The target is a bacterial DUF6922 domain-containing protein.

Target sequence: MAILIKKIGGREYAYLAYRQGKKVVHKYLGPASNPQVMQKMRETAEGKEVPDKFLSLFWDTAPSSIDLKTNSRYVIERVLEIGGLDAVQWLQRIYPTKIIIEICNTSRKISHKSKNFWRIWFGYTY

Starting minibinder sequence: DYEQMLLDLDLLIIIVKQKNVSKKKRKKAIKKIKKLKKEAKKQMKLNPNDPKAISEFGIYVNNQLKDIFDMLLEQ

Co-folded model of the target and the binder:
């Protein structure tokens, strides 16, 4: 899912783009100047927040202080080191798998045991 | 949830069968993963809708899997 902004006649219009089978569907949300449309864009701009079921992985950090965009390396490293398969599948919904693999290969904060397991897993599922 | 966990464990058994390691290591790893499957089925009966129990068991399973694959790839 992604937010698409179209400029028509100097105005901006927001659409939600998502896959339905082999087609990409655009659902009109409204003018980008509308506060309710802005709120919907924030709600549909995927993983802004760590899901409640994974908050225990970040026990040392206030949830409101985790920015999934600017703190992406920290989030990925924590999940790879102490998270389960469901947490890694969540990561793959919000980060490109190529980036997750790159961090797995290069990070000094991820144990050899965790690197071995995730390399095998991604080798079969990516 | 437990159903997805059981499917993931079945896939991991397939992965182990394809690894180029000794037959002894493959058999040992598969036995351990099958034991985790039995434990997961038991947990499903005991705590079918307890999100905290599911999460804690998932962490336990993941730690066991990391140990299993560490043993499997040991030189």
């Amino acid at each position: 899912m992604a937010i698409l902004i179209k400029k028509i006649g100097g105005r901006e219009y927001a659409y939600l783009a998502y896959r339905q089978g082999k087609k990409v569907v655009h659902k009109y949300l409204g003018p980008a100047s509308n506060p309710q449309v802005m709120q919907k864009m924030r709600e549909t701009a995927e993983g802004k927040e760590v899901p409640d079921k994974f908050l225990s992985l970040f026990w040392d950090t206030a949830p409101s202080s985790i920015d999934l965009k600017t703190n992406s390396r920290y989030v990925i490293e924590r999940v790879l080191e102490i998270g389960g398969l469901d947490a890694v599948q969540w990561l793959q919904r919000i980060y490109p798998t190529k980036i997750i693999i790159e961090i797995c290969n290069t990070s000094r904060k991820i144990s050899h045991k965790s690197k071995n397991f995730w390399r095998i897993w991604f080798g079969y599922t990516y | 949830d437990y159903e997805q966990m059981l499917l993931d464990l079945d896939l991991l058994i397939i992965i182990v069968k394809q690894k180029n390691v000794s037959k002894k290591k493959r058999k040992k790893a598969i036995k351990k993963i099958k034991k985790l499957k039995k434990e997961a089925k038991k947990q499903m009966k005991l705590n079918p809708n307890d999100p905290k129990a599911i999460s804690e068991f998932g962490i336990y399973v993941n730690n066991q899997l990391k140990d299993i694959f560490d043993m499997l790839l040991e030189q």

All structures and outcomes described here are computed predictions, and none has been measured in an experiment.

What does the binder edit L73E, on helix 3, do to the starting design? It is computed to be favorable. The leucine packs against the target's N116 and I120, while the glutamate keeps only N116. Elsewhere, the binder's N62 gains contact with target W118, and the backbone of its F69 hydrogen-bonds to N116. Position 73 may lie at an exposed edge, where a polar side chain is comfortable and leucine's packing is dispensable. L73E is carried into the baseline, the best design so far, on which each variant is built and against which it is judged.

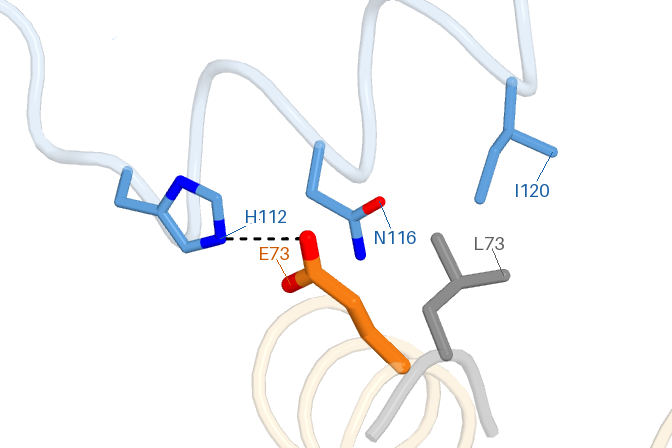
L73E beside target H112, N116 and I120, with the old side chain gray, the new one orange and target residues blue. Throughout, dashed lines are the polar contacts of just the one model drawn; some don't hold up in repeat predictions, and the text doesn't count them.

How does the baseline respond to N62H and E73A, both on helix 3? The pair is computed to be unfavorable. Histidine adds contact with target F117 but gives up the asparagine's hydrogen bond to the G83 backbone. Alanine hardly reaches target N116, and the binder's I59 leaves target L57. Either edit could be responsible, and neither is kept.

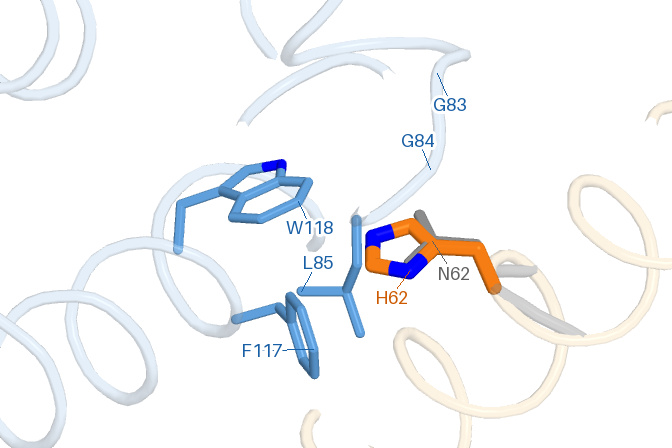
N62H near target G83, G84, F117 and W118, with the old binder laid onto the new pose.

What follows from D8N on helix 1 together with D67S on helix 3? The computed result is strongly unfavorable, and the binder can no longer be placed reliably. In the baseline, D8 rests on target L85 and W121, and D67 forms a salt bridge with target K113. Serine cannot supply that charge pairing, a plausible cost, though D8N removes a negative charge too.

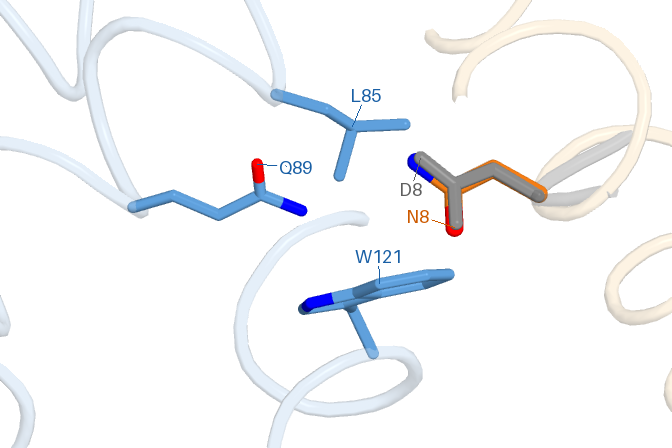
D8N near target L85, Q89 and W121, with the variant laid onto the baseline's pose.

Does N20K, in a binder loop, make a difference? It is computed to be neutral. Neither asparagine nor lysine touches the target consistently, so the added charge has no evident partner. The binder's N62 and E73 lose their packing on target W118 and N116 at no apparent cost. The baseline stays.

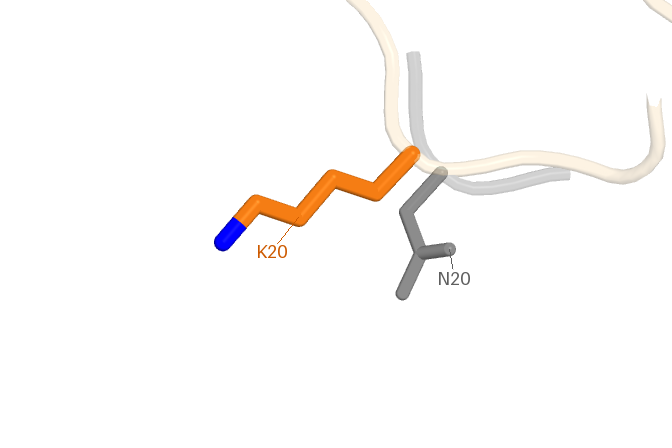
N20K, with no target residue close enough to be drawn.

What about L11I on helix 1 with K66N on helix 3? This variant is computed to be highly unfavorable and has no dependable pose. The original L11 lies against target W121. K66 hydrogen-bonds to the target's S114 and the backbone of L80 and E81, while its long chain packs along K113, S114, F117 and W118. A short, neutral asparagine probably cannot do both jobs, although isoleucine's different branching may also matter.

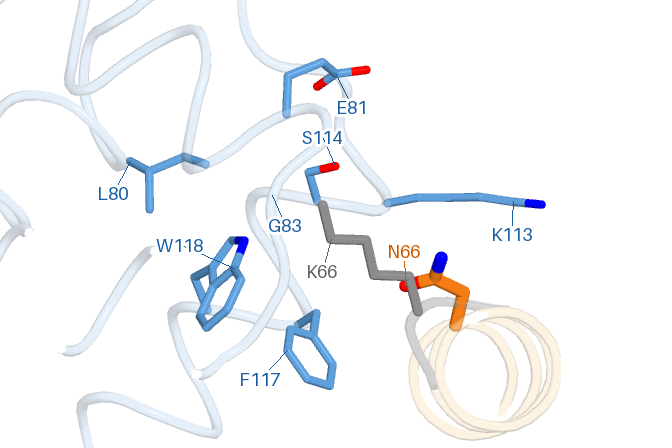
K66N among target L80, E81, K113, S114, F117 and W118.

Suppose helix 3 receives D67P and F69Y: how does it fare? The change is computed to be very unfavorable, leaving the binding position uncertain. Proline removes the charge that pairs with target K113 and tends to break helices. Tyrosine adds a hydroxyl to a ring that sits against the hydrophobic F117 and I120 of the target. Both are possible liabilities, and their effects cannot be separated.

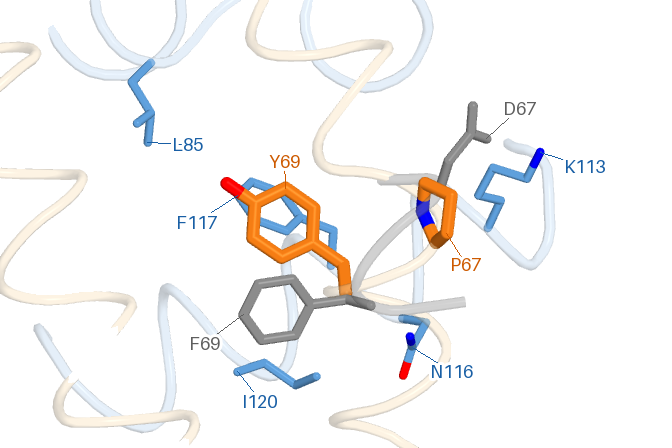
F69Y and D67P near target K113, N116, F117 and I120, with the variant laid onto the baseline's pose.

What happens with I15L on helix 1 and K19S in the following loop? Together they are computed to be strongly unfavorable. Leucine packs on target Y124 as isoleucine does, and serine loses only the lysine's glancing touch on target I120. These small contact changes do not explain so large a decline.

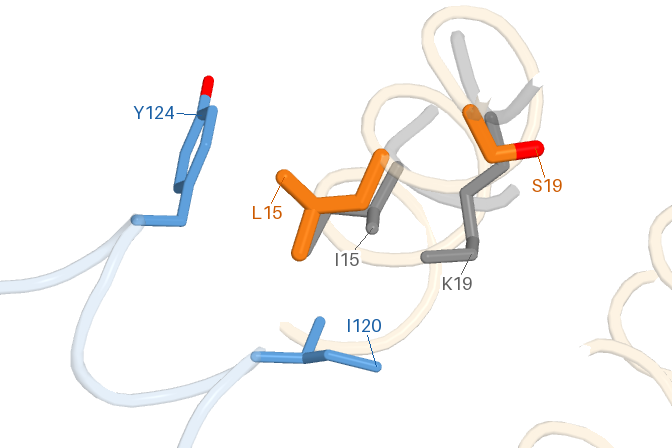
I15L and K19S beside target I120 and Y124.

And if I15L is paired with L12N, also on helix 1? The computed effect is again strongly unfavorable. L12 spans the target's F117 and W121, whereas asparagine keeps only F117. L15 reaches W121 as well as Y124, but the binder's D8 loses W121 and its N62 loses W118. A polar amide probably suits this aromatic surface poorly. Still, I15L appears in both of these declines and may contribute.

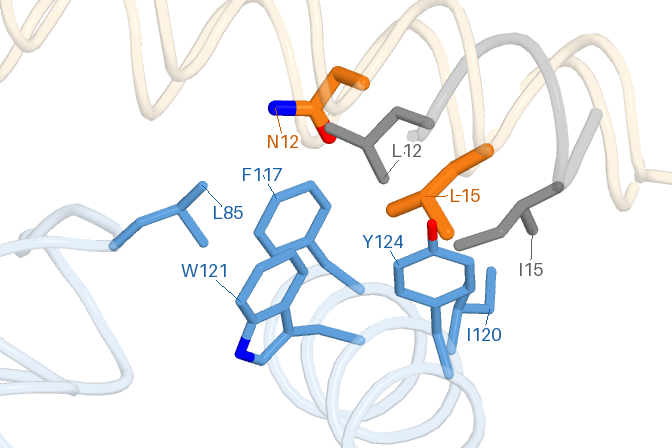
L12N and I15L against target F117, W121 and Y124.

Where do K66Y and E73T leave helix 3? They are computed to be unfavorable. Tyrosine preserves the lysine's packing and its hydrogen bond to the target's L80 backbone, and adds a bond to W118, but loses those to E81 and S114. Threonine hydrogen-bonds to target N116, and the binder's N62 slips off W118. The new bonds may be poor compensation for those the charged lysine makes.

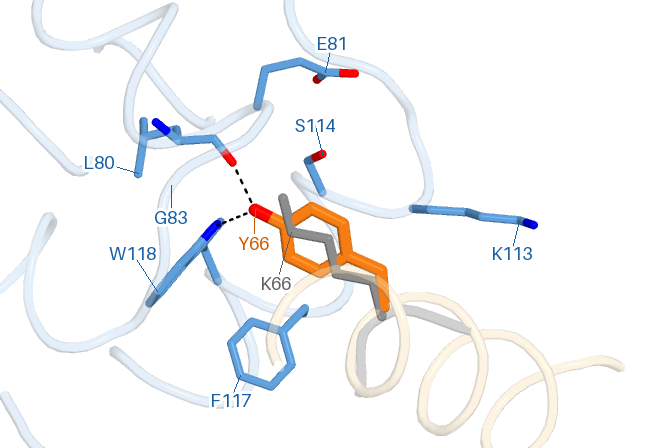
K66Y among target L80, E81, S114, F117 and W118.

How do E56Q and N62V, both on helix 3, perform? This combination is computed to be favorable. Position 56 has no lasting target contact before or after. Valine gives up the hydrogen bond to the target's G83 backbone, keeps G84 and W118, and adds L85 and F117. Nearby, the binder's S55 switches its hydrogen bond from the K53 backbone to D86, and I59 moves from L57 to G83. A compact nonpolar side chain seems to suit the hydrophobic surroundings of position 62, though E56Q may share the credit. Both edits join L73E in the baseline.

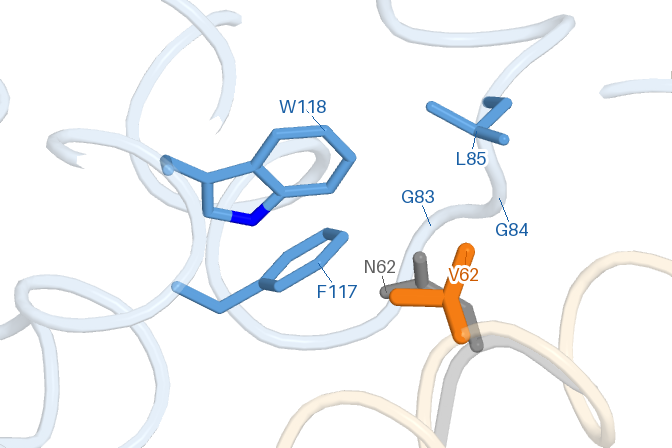
N62V among target G83, G84, L85, F117 and W118.

What comes of D8F on helix 1 and L65F on helix 3? The variant is computed to be unfavorable. Each ring keeps its predecessor's target partners: L85 and W121 for position 8, F117 for position 65. The binder's Q4 gains a hydrogen bond to Q89 and its L11 reaches Y124, but L12 loses F117 and W121, and I59 loses G83. The added bulk may push well-placed neighbors off the target.

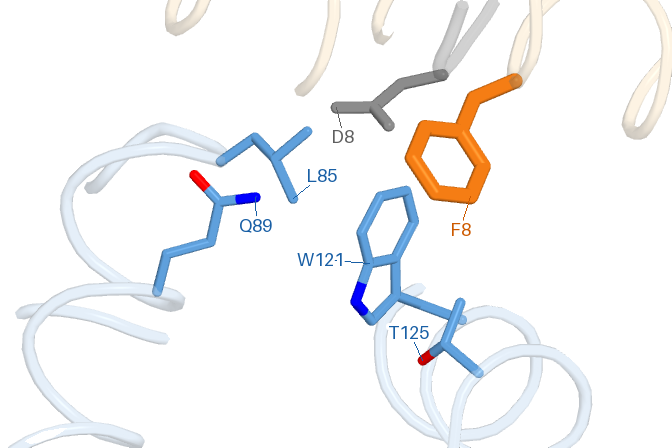
D8F near target L85, Q89, W121 and T125.

What is the effect of F69I with E73H on helix 3? It is computed to be unfavorable. Isoleucine still packs on target F117 and I120 and touches N116, but the backbone hydrogen bond to N116 disappears. Histidine rests on N116 and lacks the hydrogen bond that E73 makes to target H112 in this baseline. Losing these bonds, or the flat ring at position 69, could account for the result.

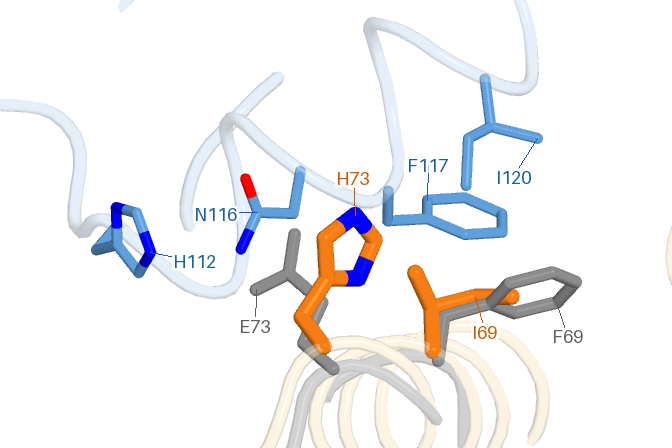
F69I and E73H beside target H112, N116, F117 and I120.

How does helix 3 take S55V and F69W? The computed outcome is unfavorable. Valine trades the serine's hydrogen bond to target D86 for packing on K53 and F54. Tryptophan keeps the phenylalanine's contacts and gains none, while the binder's V62 loses F117 and its E73 loses the bond to H112. The larger ring may disturb how the helix sits, though the cost could equally come from position 55.

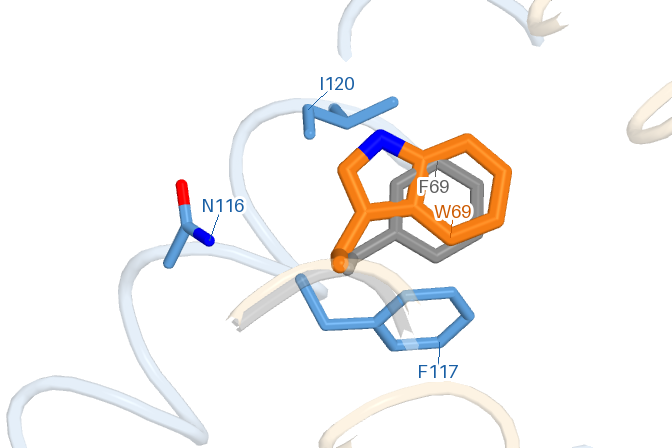
F69W against target N116, F117 and I120.

What does L6I on helix 1 do in combination with K66M? The two are computed to be highly unfavorable. Position 6 makes no regular contact with the target in either form. Methionine retains the lysine's packing but none of its hydrogen bonds to target L80, E81 and S114, and the binder's V62 loses F117. Although L6I is not tested alone, this suggests that the lysine's charged tip matters beyond the space its chain fills.

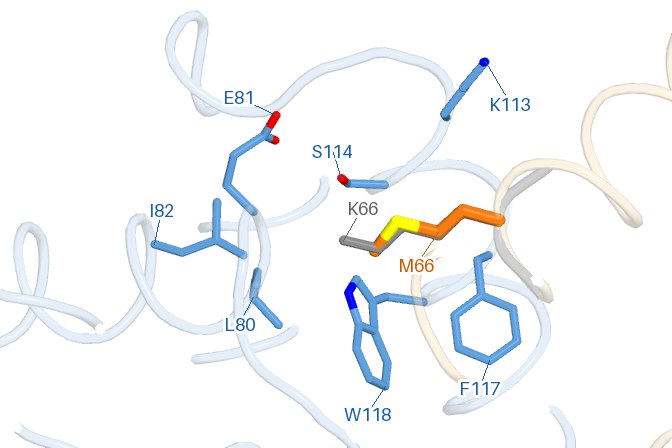
K66M among target L80, E81, K113, S114, F117 and W118.

What if the edits are D8T and K66Q? This variant is computed to be very unfavorable. Threonine keeps the aspartate's contacts with target L85 and W121. Glutamine, although polar, makes none of the lysine's hydrogen bonds and also loses target W118. The binder's D67 gains packing on K113, while its L12 leaves W121. Position 66 is the likelier cause, since a neutral amide is a poor stand-in for an ammonium group facing backbone carbonyls.

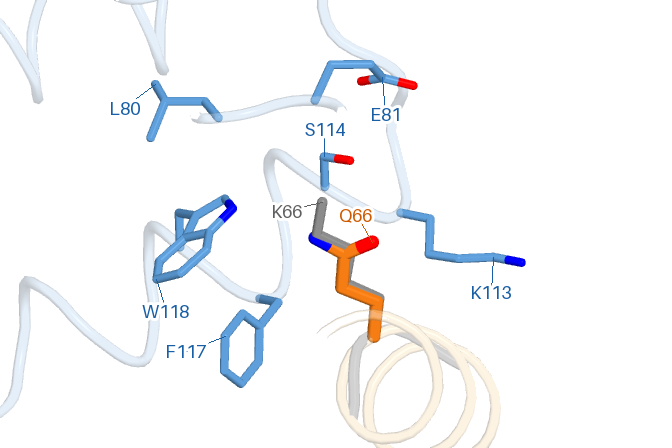
K66Q near target L80, E81, S114 and W118, with the old binder laid onto the new pose.

How do D8S and E73V compare with the baseline? Their computed effect is essentially neutral. Serine keeps target W121 but loses L85, valine gives up the bond to H112 and only brushes N116, and the binder's L11 gains Y124. Unless the edits offset each other, neither acidic side chain is essential. Neither edit is carried forward.

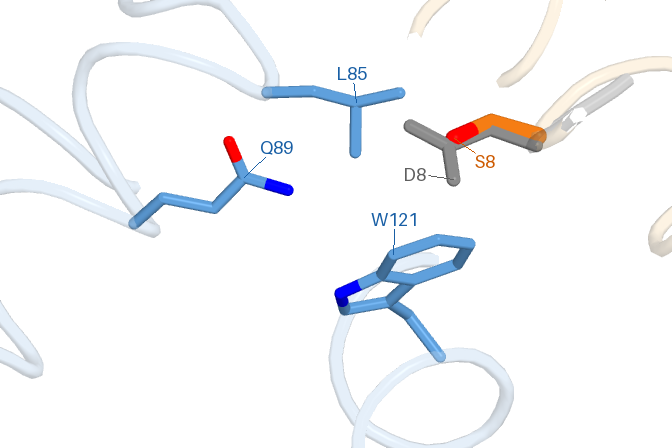
D8S near target L85, Q89 and W121.

What results from V62I and F69D on helix 3? They are computed to be strongly unfavorable, with no trustworthy placement of the binder. Isoleucine adds a carbon where valine already meets target G84, L85, F117 and W118. Aspartate puts a charge where phenylalanine covers target F117 and I120. That charge on a hydrophobic patch seems the greater problem, but crowding at position 62 cannot be excluded.

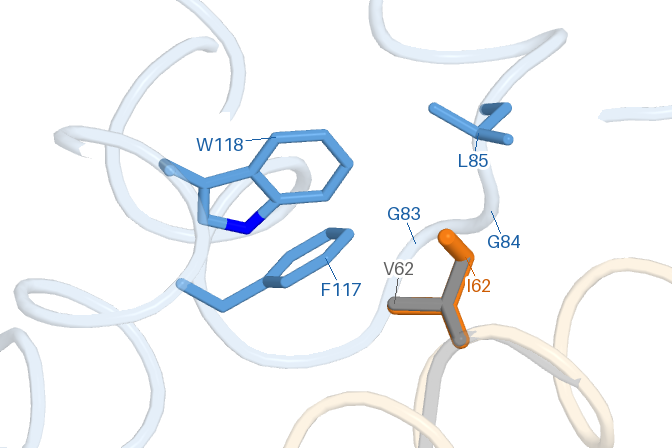
V62I near target G84, L85, F117 and W118, with the variant laid onto the baseline's pose.

What changes with S55E and E73Y, toward opposite ends of helix 3? The pair is computed to be unfavorable. Glutamate loses the serine's hydrogen bond to target D86, which may repel it, and only grazes K53 and F54. Tyrosine exchanges the bond to target H112 for packing on N116 and I120. Between them, the binder's I59 loses G83 and its V62 loses F117, so the middle of the helix may sit less snugly.

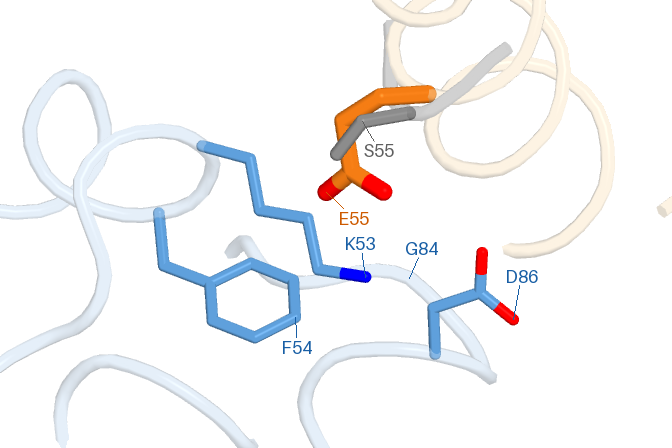
S55E near target K53, F54, G84 and D86.

How does the design fare with K19L in the loop after helix 1 and N63S on helix 3? These edits are computed to be favorable. Where lysine only skims target I120, leucine packs against target Y124, and the binder's Q18 now meets Y124 too. Position 63 has no consistent target contact either way. Fuller coverage of the tyrosine ring is a reasonable explanation, though N63S could help indirectly. Both edits are kept.

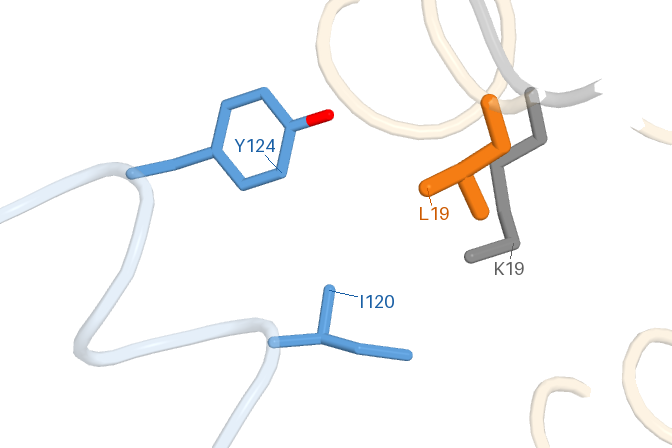
K19L beside target I120 and Y124.

That variant is the best design overall, carrying K19L, E56Q, N62V, N63S and L73E. It is computed to be far more favorable than the starting design, and its interface is predicted with confidence.

Final minibinder sequence: DYEQMLLDLDLLIIIVKQLNVSKKKRKKAIKKIKKLKKEAKKQMKLNPNDPKAISQFGIYVVSQLKDIFDMLEEQ

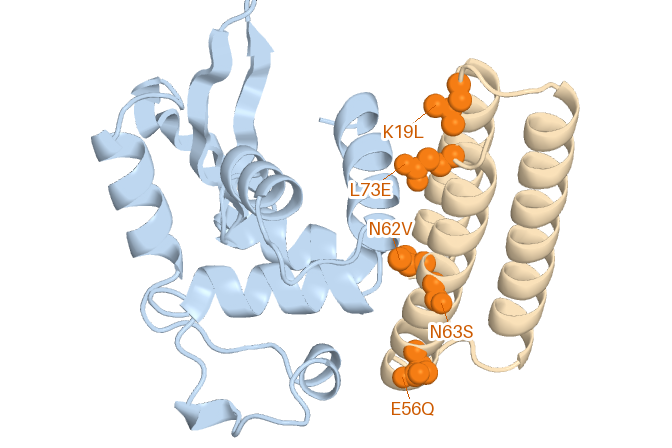
The final complex, with the target pale blue, the binder pale orange and side chains that differ from the start as orange spheres.

For this target, the predictions favor nonpolar coverage of an aromatic-rich surface, anchored by a lysine. From helix 1 and its loop, the binder's L11, L12, I15 and L19 cover target F117, W121 and Y124. From helix 3, a compact V62 meets target G84, L85, F117 and W118, L65 rests on F117, and F69 covers F117 and I120. Binder position 66 favors lysine, which packs along its length and hydrogen-bonds to target L80, E81 and S114; every variant replacing it fares worse. An aspartate at 67 pairs with target K113, and a serine at 55 offers a hydrogen bond to K53 or D86. Binder positions 8, 20 and 73 allow some variation, with glutamate preferred over leucine at 73.

The predictions argue against removing the charge at binder position 66 or 67, placing proline within helix 3, putting polar side chains at 12 or 69, and adding bulk at 65 or 69. Even swapping isoleucine for leucine at 15 calls for caution. Most of these lessons come from paired edits, so they are firmest where several variants agree.